Nanobody recognition of a Bacillaceae DUF1811 family protein

The site on this DUF1811 family protein from Bacillaceae poses a mixed chemical problem. Its strands and loops place acidic side chains beside aliphatic ones and glycines, so a binder must cover nonpolar surface while supplying partners for charges and backbone groups. All structures and binding effects described here are computational predictions, not experimental measurements.

Target sequence: MAHPYKTYSHQQLQEEVEILKEKLKQAQLEDRTNHILVYTRKIELVQSFMLNPDDFQPGDIFEIIQEPDYLFEIIEISGVTAWGYKIYKGDGKKDHEQRGKLLAQLRQTTECI

Starting nanobody (VHH) sequence: QVQLQESGGGLVQAGGSLRLSCTASGRTDNLEAMGWFRQAPGKEREFVATVKWGDGSTDYADSVKGRFTISRDNAKNTVYLQMNSLKPEDTAVYYCAASYGSNLRRGINYVYWGQGTQVTVSS

Structure prediction before any mutation:
Amino acid sequence: MAHPYKTYSHQQLQEEVEILKEKLKQAQLEDRTNHILVYTRKIELVQSFMLNPDDFQPGDIFEIIQEPDYLFEIIEISGVTAWGYKIYKGDGKKDHEQRGKLLAQLRQTTECI
Amino acid sequence: QVQLQESGGGLVQAGGSLRLSCTASGRTDNLEAMGWFRQAPGKEREFVATVKWGDGSTDYADSVKGRFTISRDNAKNTVYLQMNSLKPEDTAVYYCAASYGSNLRRGINYVYWGQGTQVTVSS
């Protein structure tokens, strides 16, 4: 098992998120860009194990939290990683390369009227 | 950005027919599907019908299958919903919606929505 979080209780997962958030806060105060990226990714990983996988299905469209100009179409899910295609909101064009996104990097779309 | 405009709603007697239209404007080239949802007062919005742009395949909710027909006119960026044998339980606001994805029964996968058009079926 490459990720020990699969065996964690929800309480253990929550405790880990709080530890990582404190490390992230410290990295931000010190302006350590590489550490900010690492702790952000680790937080997203732990949070992904806390999500309900039934909320993420092949063919679903999500927004990408850190990339607000893009949507993401899920093609398949492997563990807590959704594999799929980015779609540019400006014109709806689908990227040719498939990408992996942690479930916690995705959020439900907001209706456009 | 894509804008959707519905038309064709109204009041009709049970057993009657009505045809809704929805025209898409803006950057429509990469839309994968357009469809219809409806919402009656106090109820959740529900799927009615969808049509895929590429191959023209259609899907329908069980409650309307055999009575409603969705069709498209790609040259006009327009979809139609022909509603026959209307029942009072078909009374709702009907919303046109558009998607870039393939899981088309779920409303969360539709990115653009029209303002809605009222359909009222009197008994």
């Amino acid at each position: 098992m490459a990720h020990p979080y699969k065996t964690y209780s929800h309480q253990q997962l929550q405790e880990e998120v709080e530890i990582l958030k404190e490390k992230l806060k410290q990295a931000q105060l010190e302006d350590r860009t590489n550490h900010i990226l690492v702790y952000t990714r680790k937080i997203e990983l732990v949070q992904s194990f806390m999500l309900n996988p039934d909320d993420f299905q092949p063919g679903d469209i999500f927004e990408i939290i850190q990339e607000p100009d893009y949507l993401f179409e899920i093609i398949e899910i492997s563990g807590v990683t959704a594999w799929g295609y980015k779609i540019y909101k400006g014109d709806g064009k689908k990227d040719h390369e498939q990408r992996g996104k942690l479930l916690a990097q995705l959020r439900q779309t907001t209706e456009c009227i | 950005q894509v804008q959707l405009q519905e038309s064709g709603g109204g009041l009709v007697q049970a057993g009657g027919s009505l045809r809704l239209s929805c025209t898409a404007s803006g950057r429509t080239d990469n839309l994968e599907a357009m469809g219809w949802f409806r919402q009656a007062p106090g109820k959740e919005r529900e799927f009615v019908a969808t049509v895929k742009w590429g191959d023209g395949s259609t899907d329908y909710a069980d409650s309307v299958k055999g009575r409603f027909t969705i069709s498209r006119d790609n040259a006009k960026n327009t979809v139609y919903l022909q509603m026959n044998s209307l029942k009072p339980e078909d009374t709702a606001v009907y919303y046109c919606a558009a998607s870039y994805g393939s899981n088309l029964r779920r409303g969360i996968n539709y990115v653009y929505w029209g303002q809605g058009t009222q359909v009222t079926v009197s008994s």

Numbering is sequential along each chain rather than by an antibody scheme. Residues belong to the binder unless marked as the target's. CDR3, which includes positions 99 to 112, supplies most of the starting interface, with CDR1 against the target's D91 loop and framework R45 paired with target E111. Each mutant is built from, and compared with, the best design so far, called the working design.

1. G101->Q with Y112->F is predicted to destabilize the complex greatly. G101 only grazes target G59, I61 and E73, and Y112 brushes target K89. The mutant has no reliable pose. Glutamine may crowd the space beside glycine, but the lost tyrosine hydroxyl could also matter.

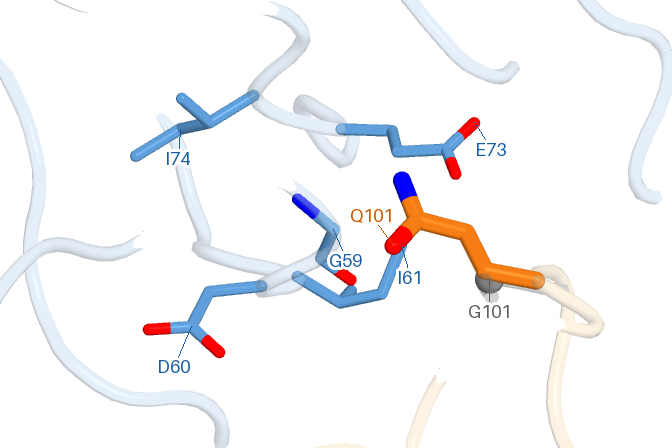
G101->Q is overlaid on the earlier pose near target G59, I61 and E73, with the old side chain gray, the new orange and target residues blue. In every panel, a dashed line is a polar contact in that particular model; the description keeps to bonds found in a majority of the models.

2. R27->S with Y112->E is disfavored by the calculation. In CDR1, serine still rests on target D91 as arginine did, while E112 keeps no steady contact. Both changes make the binder more negative, which may suit this acidic site poorly.

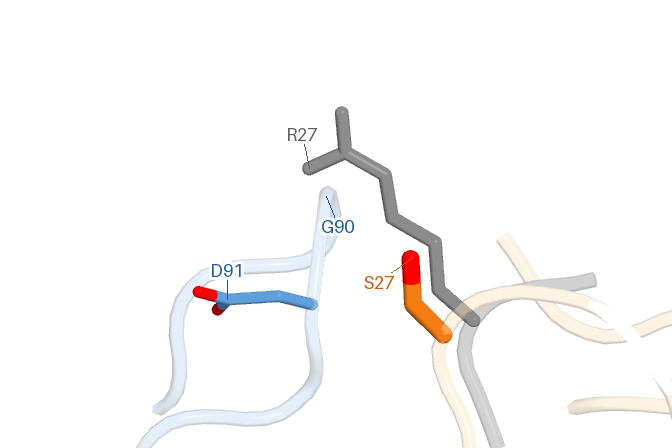
R27->S is shown beside target G90 and D91.

3. Y112->G alone is predicted to destabilize the complex. Although the tyrosine scarcely reaches target K89, its removal leaves the pose uncertain. That light contact explains little, and the ring may instead support the base of CDR3.

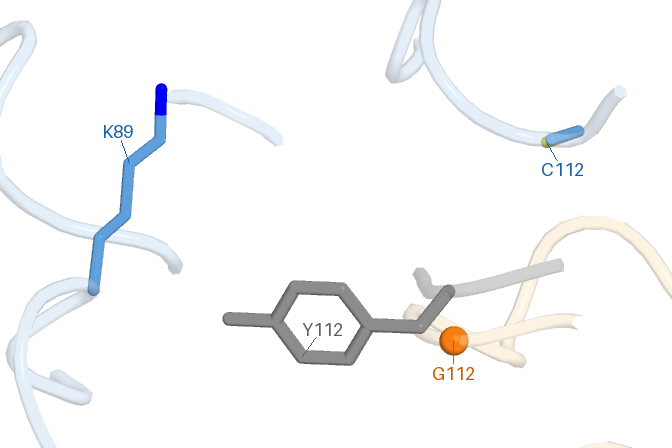
Y112->G is shown near target K89 and C112.

4. Y100->L, S102->F and N103->Q together are strongly disfavored by the calculation. Y100 covers target L71, I87 and G92, S102 hydrogen bonds to target E73, and N103 bonds to target D60 and the backbone of target G59. No dependable pose survives, perhaps because nonpolar packing and short polar links are disturbed at once.

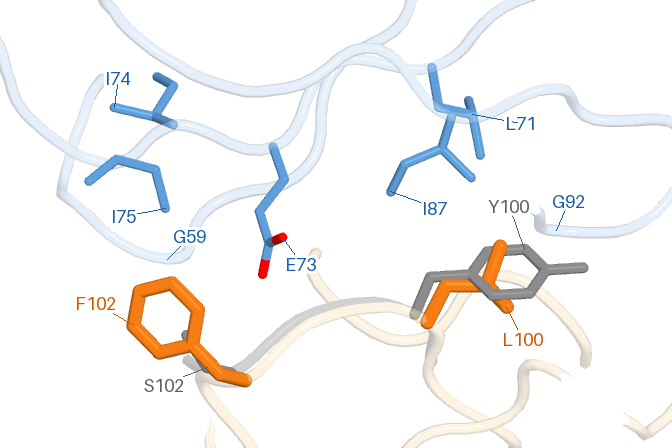
Y100->L and S102->F appear with target L71, E73 and I87.

5. A large destabilization is predicted for Y100->N, I108->V and Y112->R, and the binder cannot be placed confidently. Asparagine is a small, polar substitute for a ring lying on target L71 and I87. I108 bonds to target T109 through its backbone, which valine could also do, but the individual effects are unresolved.

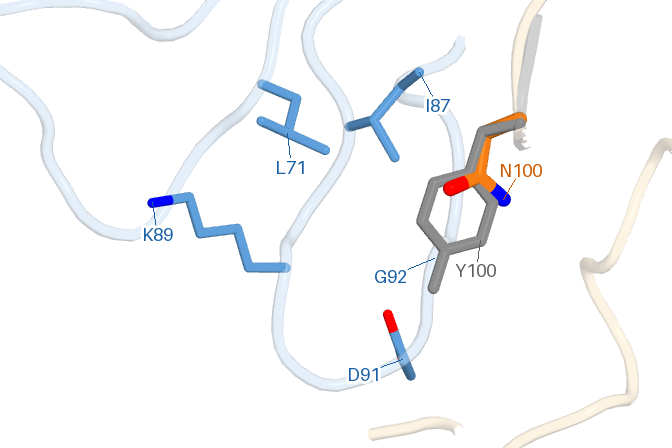
Y100->N is shown with target L71, I87 and G92.

6. Y100->D with Y112->F is heavily disfavored by the calculation. The model offers no trustworthy arrangement. A carboxylate against target L71 and I87 would be costly to strip of water, a plausible cause, although position 112 also changes.

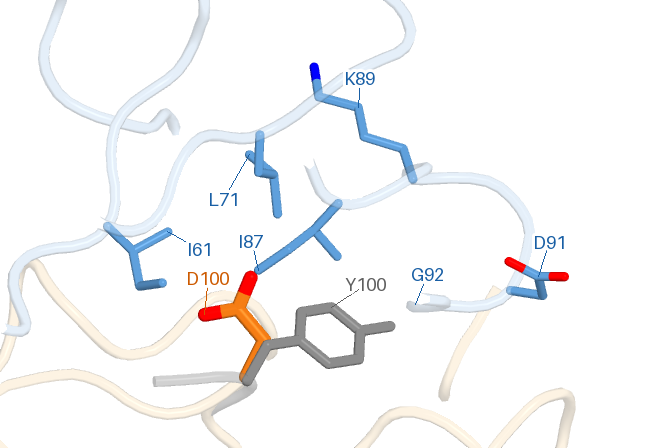
Y100->D is overlaid on the earlier pose near target L71, I87 and D91.

7. R27->Y with G101->L is predicted to destabilize the complex severely, leaving its geometry undetermined. R27 had rested on target D91. Leucine, like glutamine, may be too large for the gap between position 101 and target G59, I61 and E73.

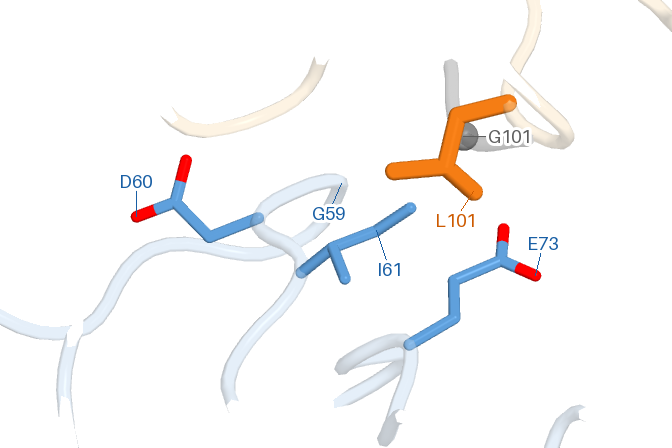
G101->L is shown among target G59, I61 and E73.

8. E32->N with G101->A is favored by the calculation and becomes the working design. Alanine's methyl group packs against target I61, and S102 gains a backbone hydrogen bond to target G59, though V111 leaves target L71. In CDR1, N32 gives up glutamate's faint contact with target K94. Filling a small gap at 101 is a likely benefit, but removing a negative charge may also contribute.

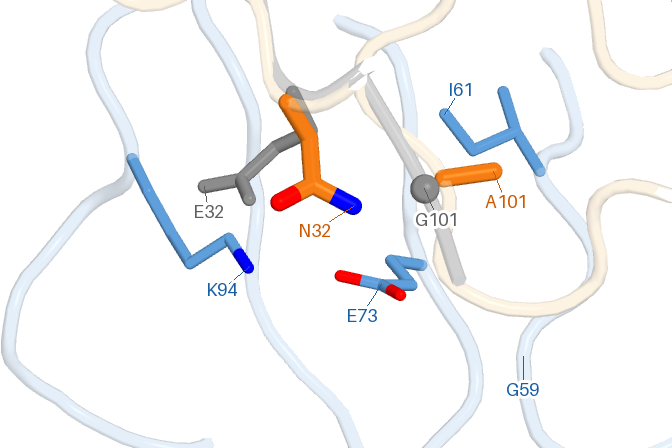
G101->A and E32->N appear with target I61, E73 and K94.

9. The calculation strongly disfavors Y100->L, S102->H and I108->S, and settles on no pose. The mutant replaces the ring on target L71 and I87, the hydroxyl beside target E73, and the residue whose backbone meets target T109. Leucine may cover too little surface and histidine may need too much room.

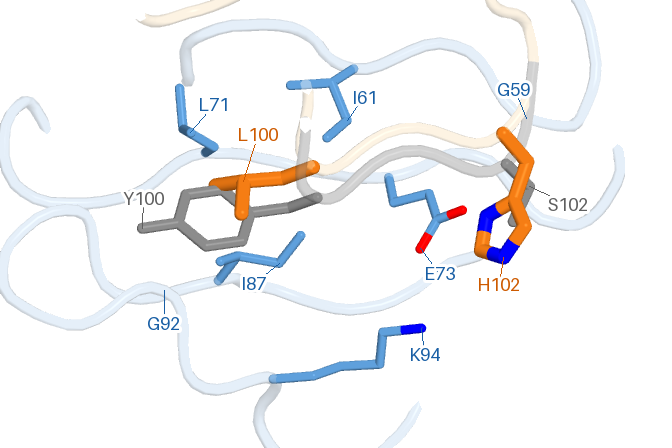
Y100->L and S102->H appear with target L71, E73 and I87.

10. A101->G with S102->T is predicted to destabilize the complex. Packing on target I61 fades, and threonine merely skims target G59 and E73, where serine formed hydrogen bonds. V111 returns to target L71, but Q1 loses its backbone bond to target G90 and N30 leaves target K93. The missing methyl or threonine's branch could have shifted the loop.

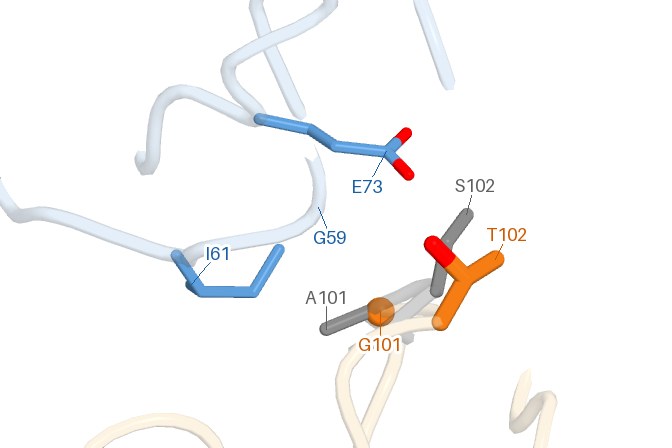
A101->G and S102->T appear with target G59, I61 and E73.

11. N30->T with R106->M is strongly disfavored by the calculation and yields no credible pose. In CDR1, N30 had bonded to the backbone of target D91 and lain against target G92 and K93, while R106 formed a salt bridge with target D60. Threonine may not reproduce that bond, and methionine cannot supply the charge.

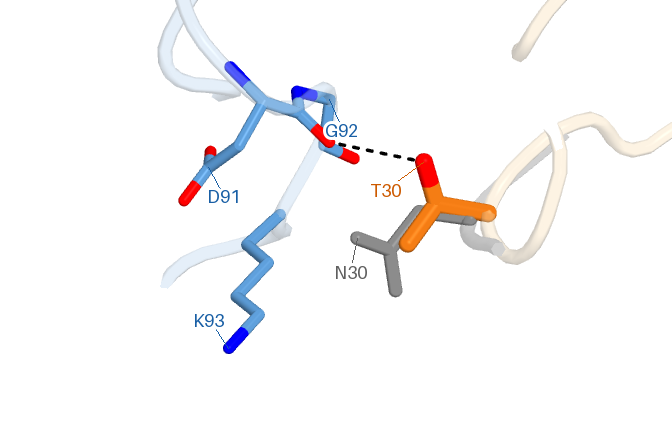
N30->T is shown beside target D91, G92 and K93.

12. R106->N with N109->V is predicted to destabilize the complex greatly, and the binder's position becomes uncertain. Both original side chains engage target D60, and N109 also bonds to the backbone of target I61. Losing arginine's charge and an amide at 109 probably leaves these polar groups poorly partnered.

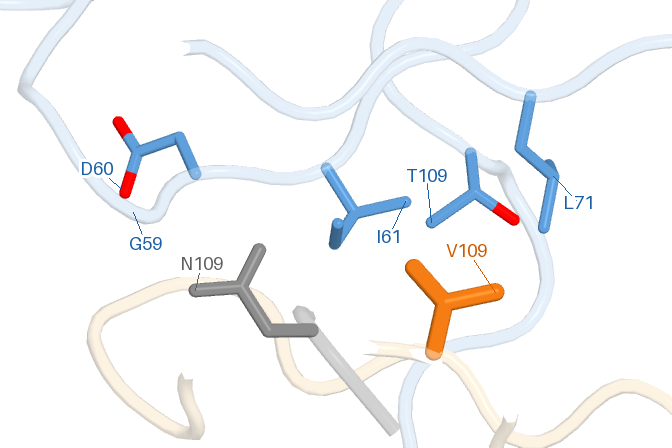
N109->V is shown near target D60 and I61.

13. R27->G, N30->D and A101->V are sharply disfavored by the calculation, with no reliable pose. The CDR1 changes remove a positive charge and add a negative one beside target D91. Valine may also overfill the space where alanine meets target I61.

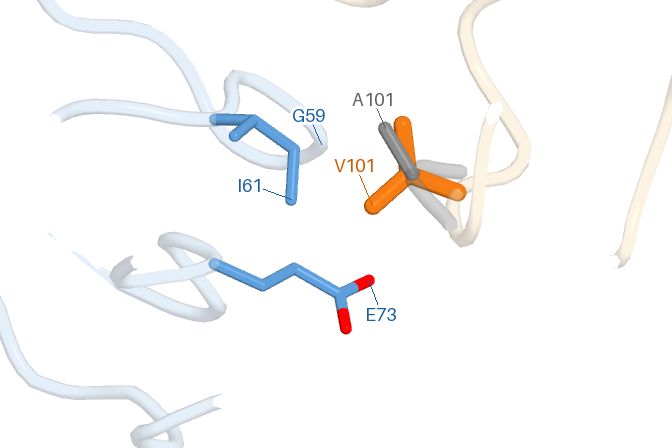
A101->V is shown among target G59, I61 and E73.

14. N103->L alone is predicted to cause a large destabilization, and no convincing pose remains. Leucine is close to asparagine in size but cannot make its side-chain hydrogen bond to target D60. The amide therefore seems important, perhaps also in positioning the backbone against target G59.

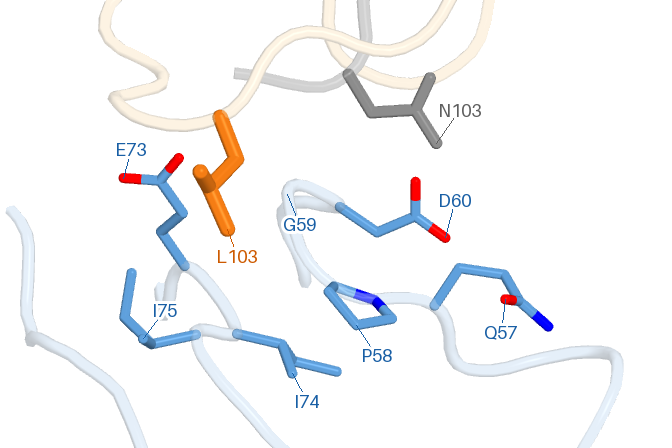
N103->L is overlaid on the earlier pose near target P58, G59 and D60.

15. S99->T is predicted to stabilize the complex and is carried into the working design. Neither residue touches the target steadily, so direct contacts do not explain the gain. The branched side chain may help hold CDR3 in shape.

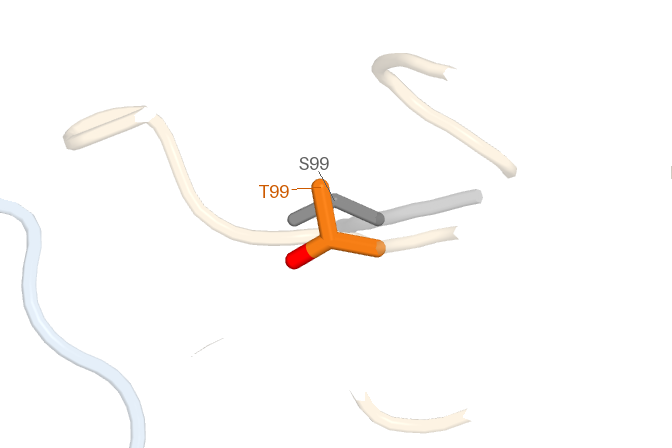
S99->T is shown with no target residue close enough to draw.

16. N103->Y, I108->Y and Y112->S are strongly disfavored by the calculation. Y103 keeps the backbone bond to target G59 but loses the bond to target D60. In the working design, Y112 rests on target C112, and V111 and framework W113 make backbone bonds to it; the mutant loses these contacts. New packing by Y108 on target Q108 and E111, and by W113 on target C112, apparently cannot compensate.

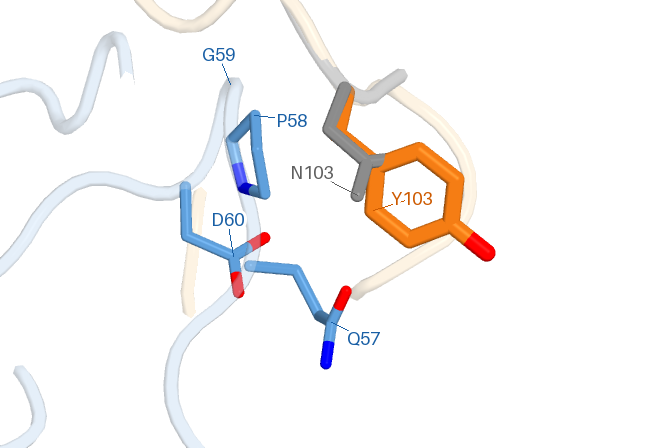
N103->Y is shown with target P58, G59 and D60.

17. R27->Y with V111->K leaves predicted stability about unchanged and is not retained. Y27 stays against target D91 but loses the salt bridge that arginine makes in the working design. K111 keeps the backbone bond to target C112 and gains a salt bridge to target E63 and a bond to the backbone of target T110, but approaches the like charge of target K89. These effects may cancel. The tolerance of Y27 also points toward G101->L as the problem in mutant 7.

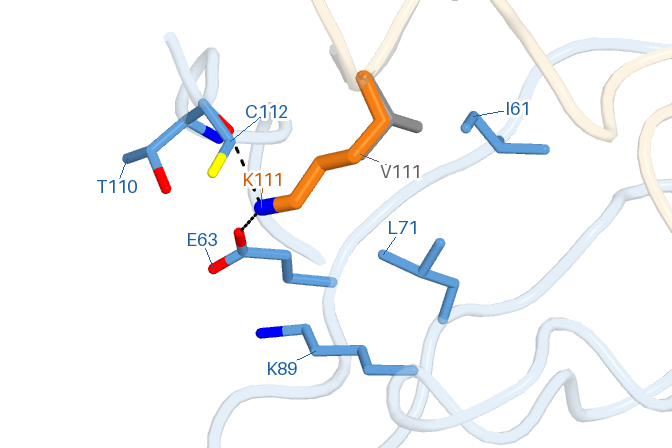
V111->K is shown with target E63, K89 and T110.

18. A101->G with S102->T, now in the T99 background, is predicted to destabilize the complex greatly. Threonine here keeps the backbone bond to target G59 and its side-chain bond to target E73, but loses the backbone bond to the latter. Packing on target I61 fades, and although V111 regains target L71, it and W113 lose their bonds to target C112. A small local change thus appears to spread along the loop.

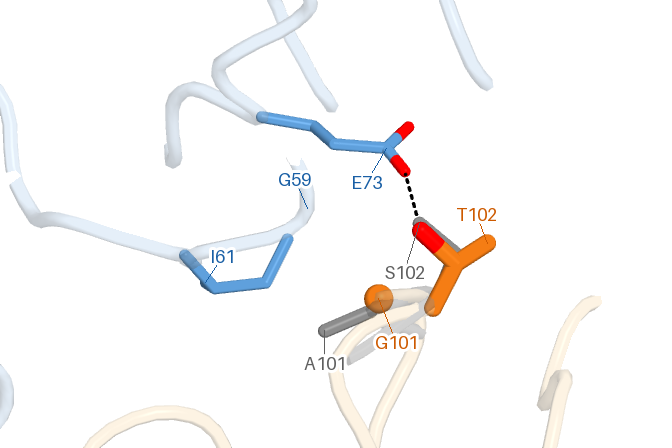
A101->G and S102->T appear beside target G59, I61 and E73.

19. K52->I, I108->Q and V111->I together are favored by the calculation and are adopted. I111 keeps the backbone bond to target C112 and adds packing on target I61, L71 and T109. Binder Q108 retains the backbone bond to target T109 and now lies against target Q108. Position 52, in CDR2, has no steady contact before or after, and Q1 loses its bond to target G90. Fuller nonpolar packing plausibly helps, although no change is tested separately.

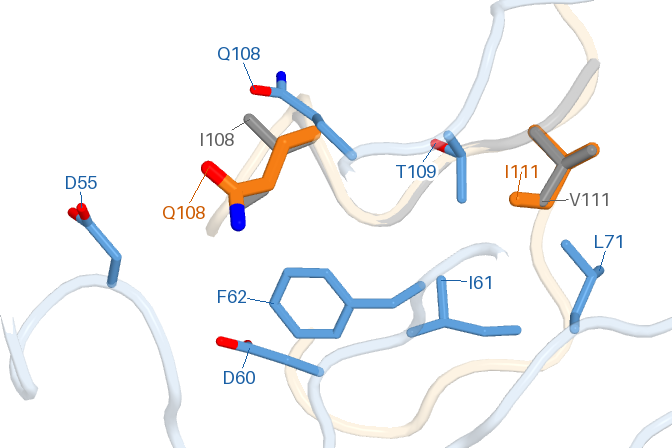
V111->I and I108->Q appear with target I61, L71, Q108 and T109.

The best design overall is mutant 19, which carries E32->N, K52->I, S99->T, G101->A, I108->Q and V111->I. It has a confidently modelled interface and is predicted to form a far more stable complex than the starting nanobody.

Final sequence: QVQLQESGGGLVQAGGSLRLSCTASGRTDNLNAMGWFRQAPGKEREFVATVIWGDGSTDYADSVKGRFTISRDNAKNTVYLQMNSLKPEDTAVYYCAATYASNLRRGQNYIYWGQGTQVTVSS

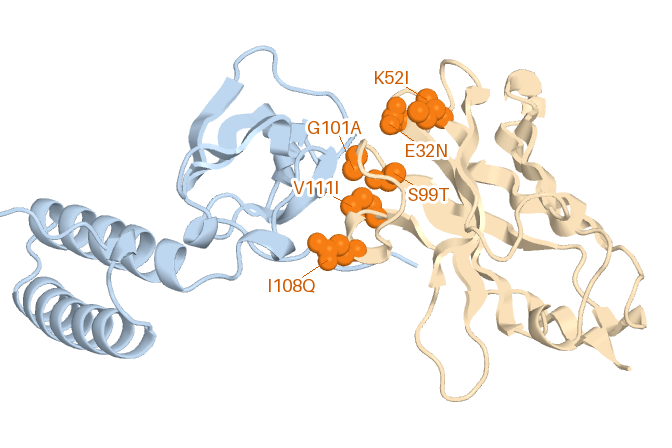
The final complex shows the target in pale blue, the binder in pale orange and side chains that differ from the start as orange spheres.

The predictions favor a binder that covers target I61, L71 and I87 with an aromatic ring at 100, a small alanine at 101 and isoleucine at 111. Around this patch they favor polar partners: S102 for target E73, N103, R106 and N109 for target D60, N30 for the backbone of target D91, and R45 for target E111. Backbone bonds to target G59, T109 and C112 complete the interface, with Y112 and T99 possibly supporting the loop. The calculations argue against replacing Y100, exceeding alanine's size at 101, enlarging S102, removing the partners of target D60, or adding negative charge. Most of these preferences are inferred from combined changes; only the value of T99, N103 and Y112 rests on single changes.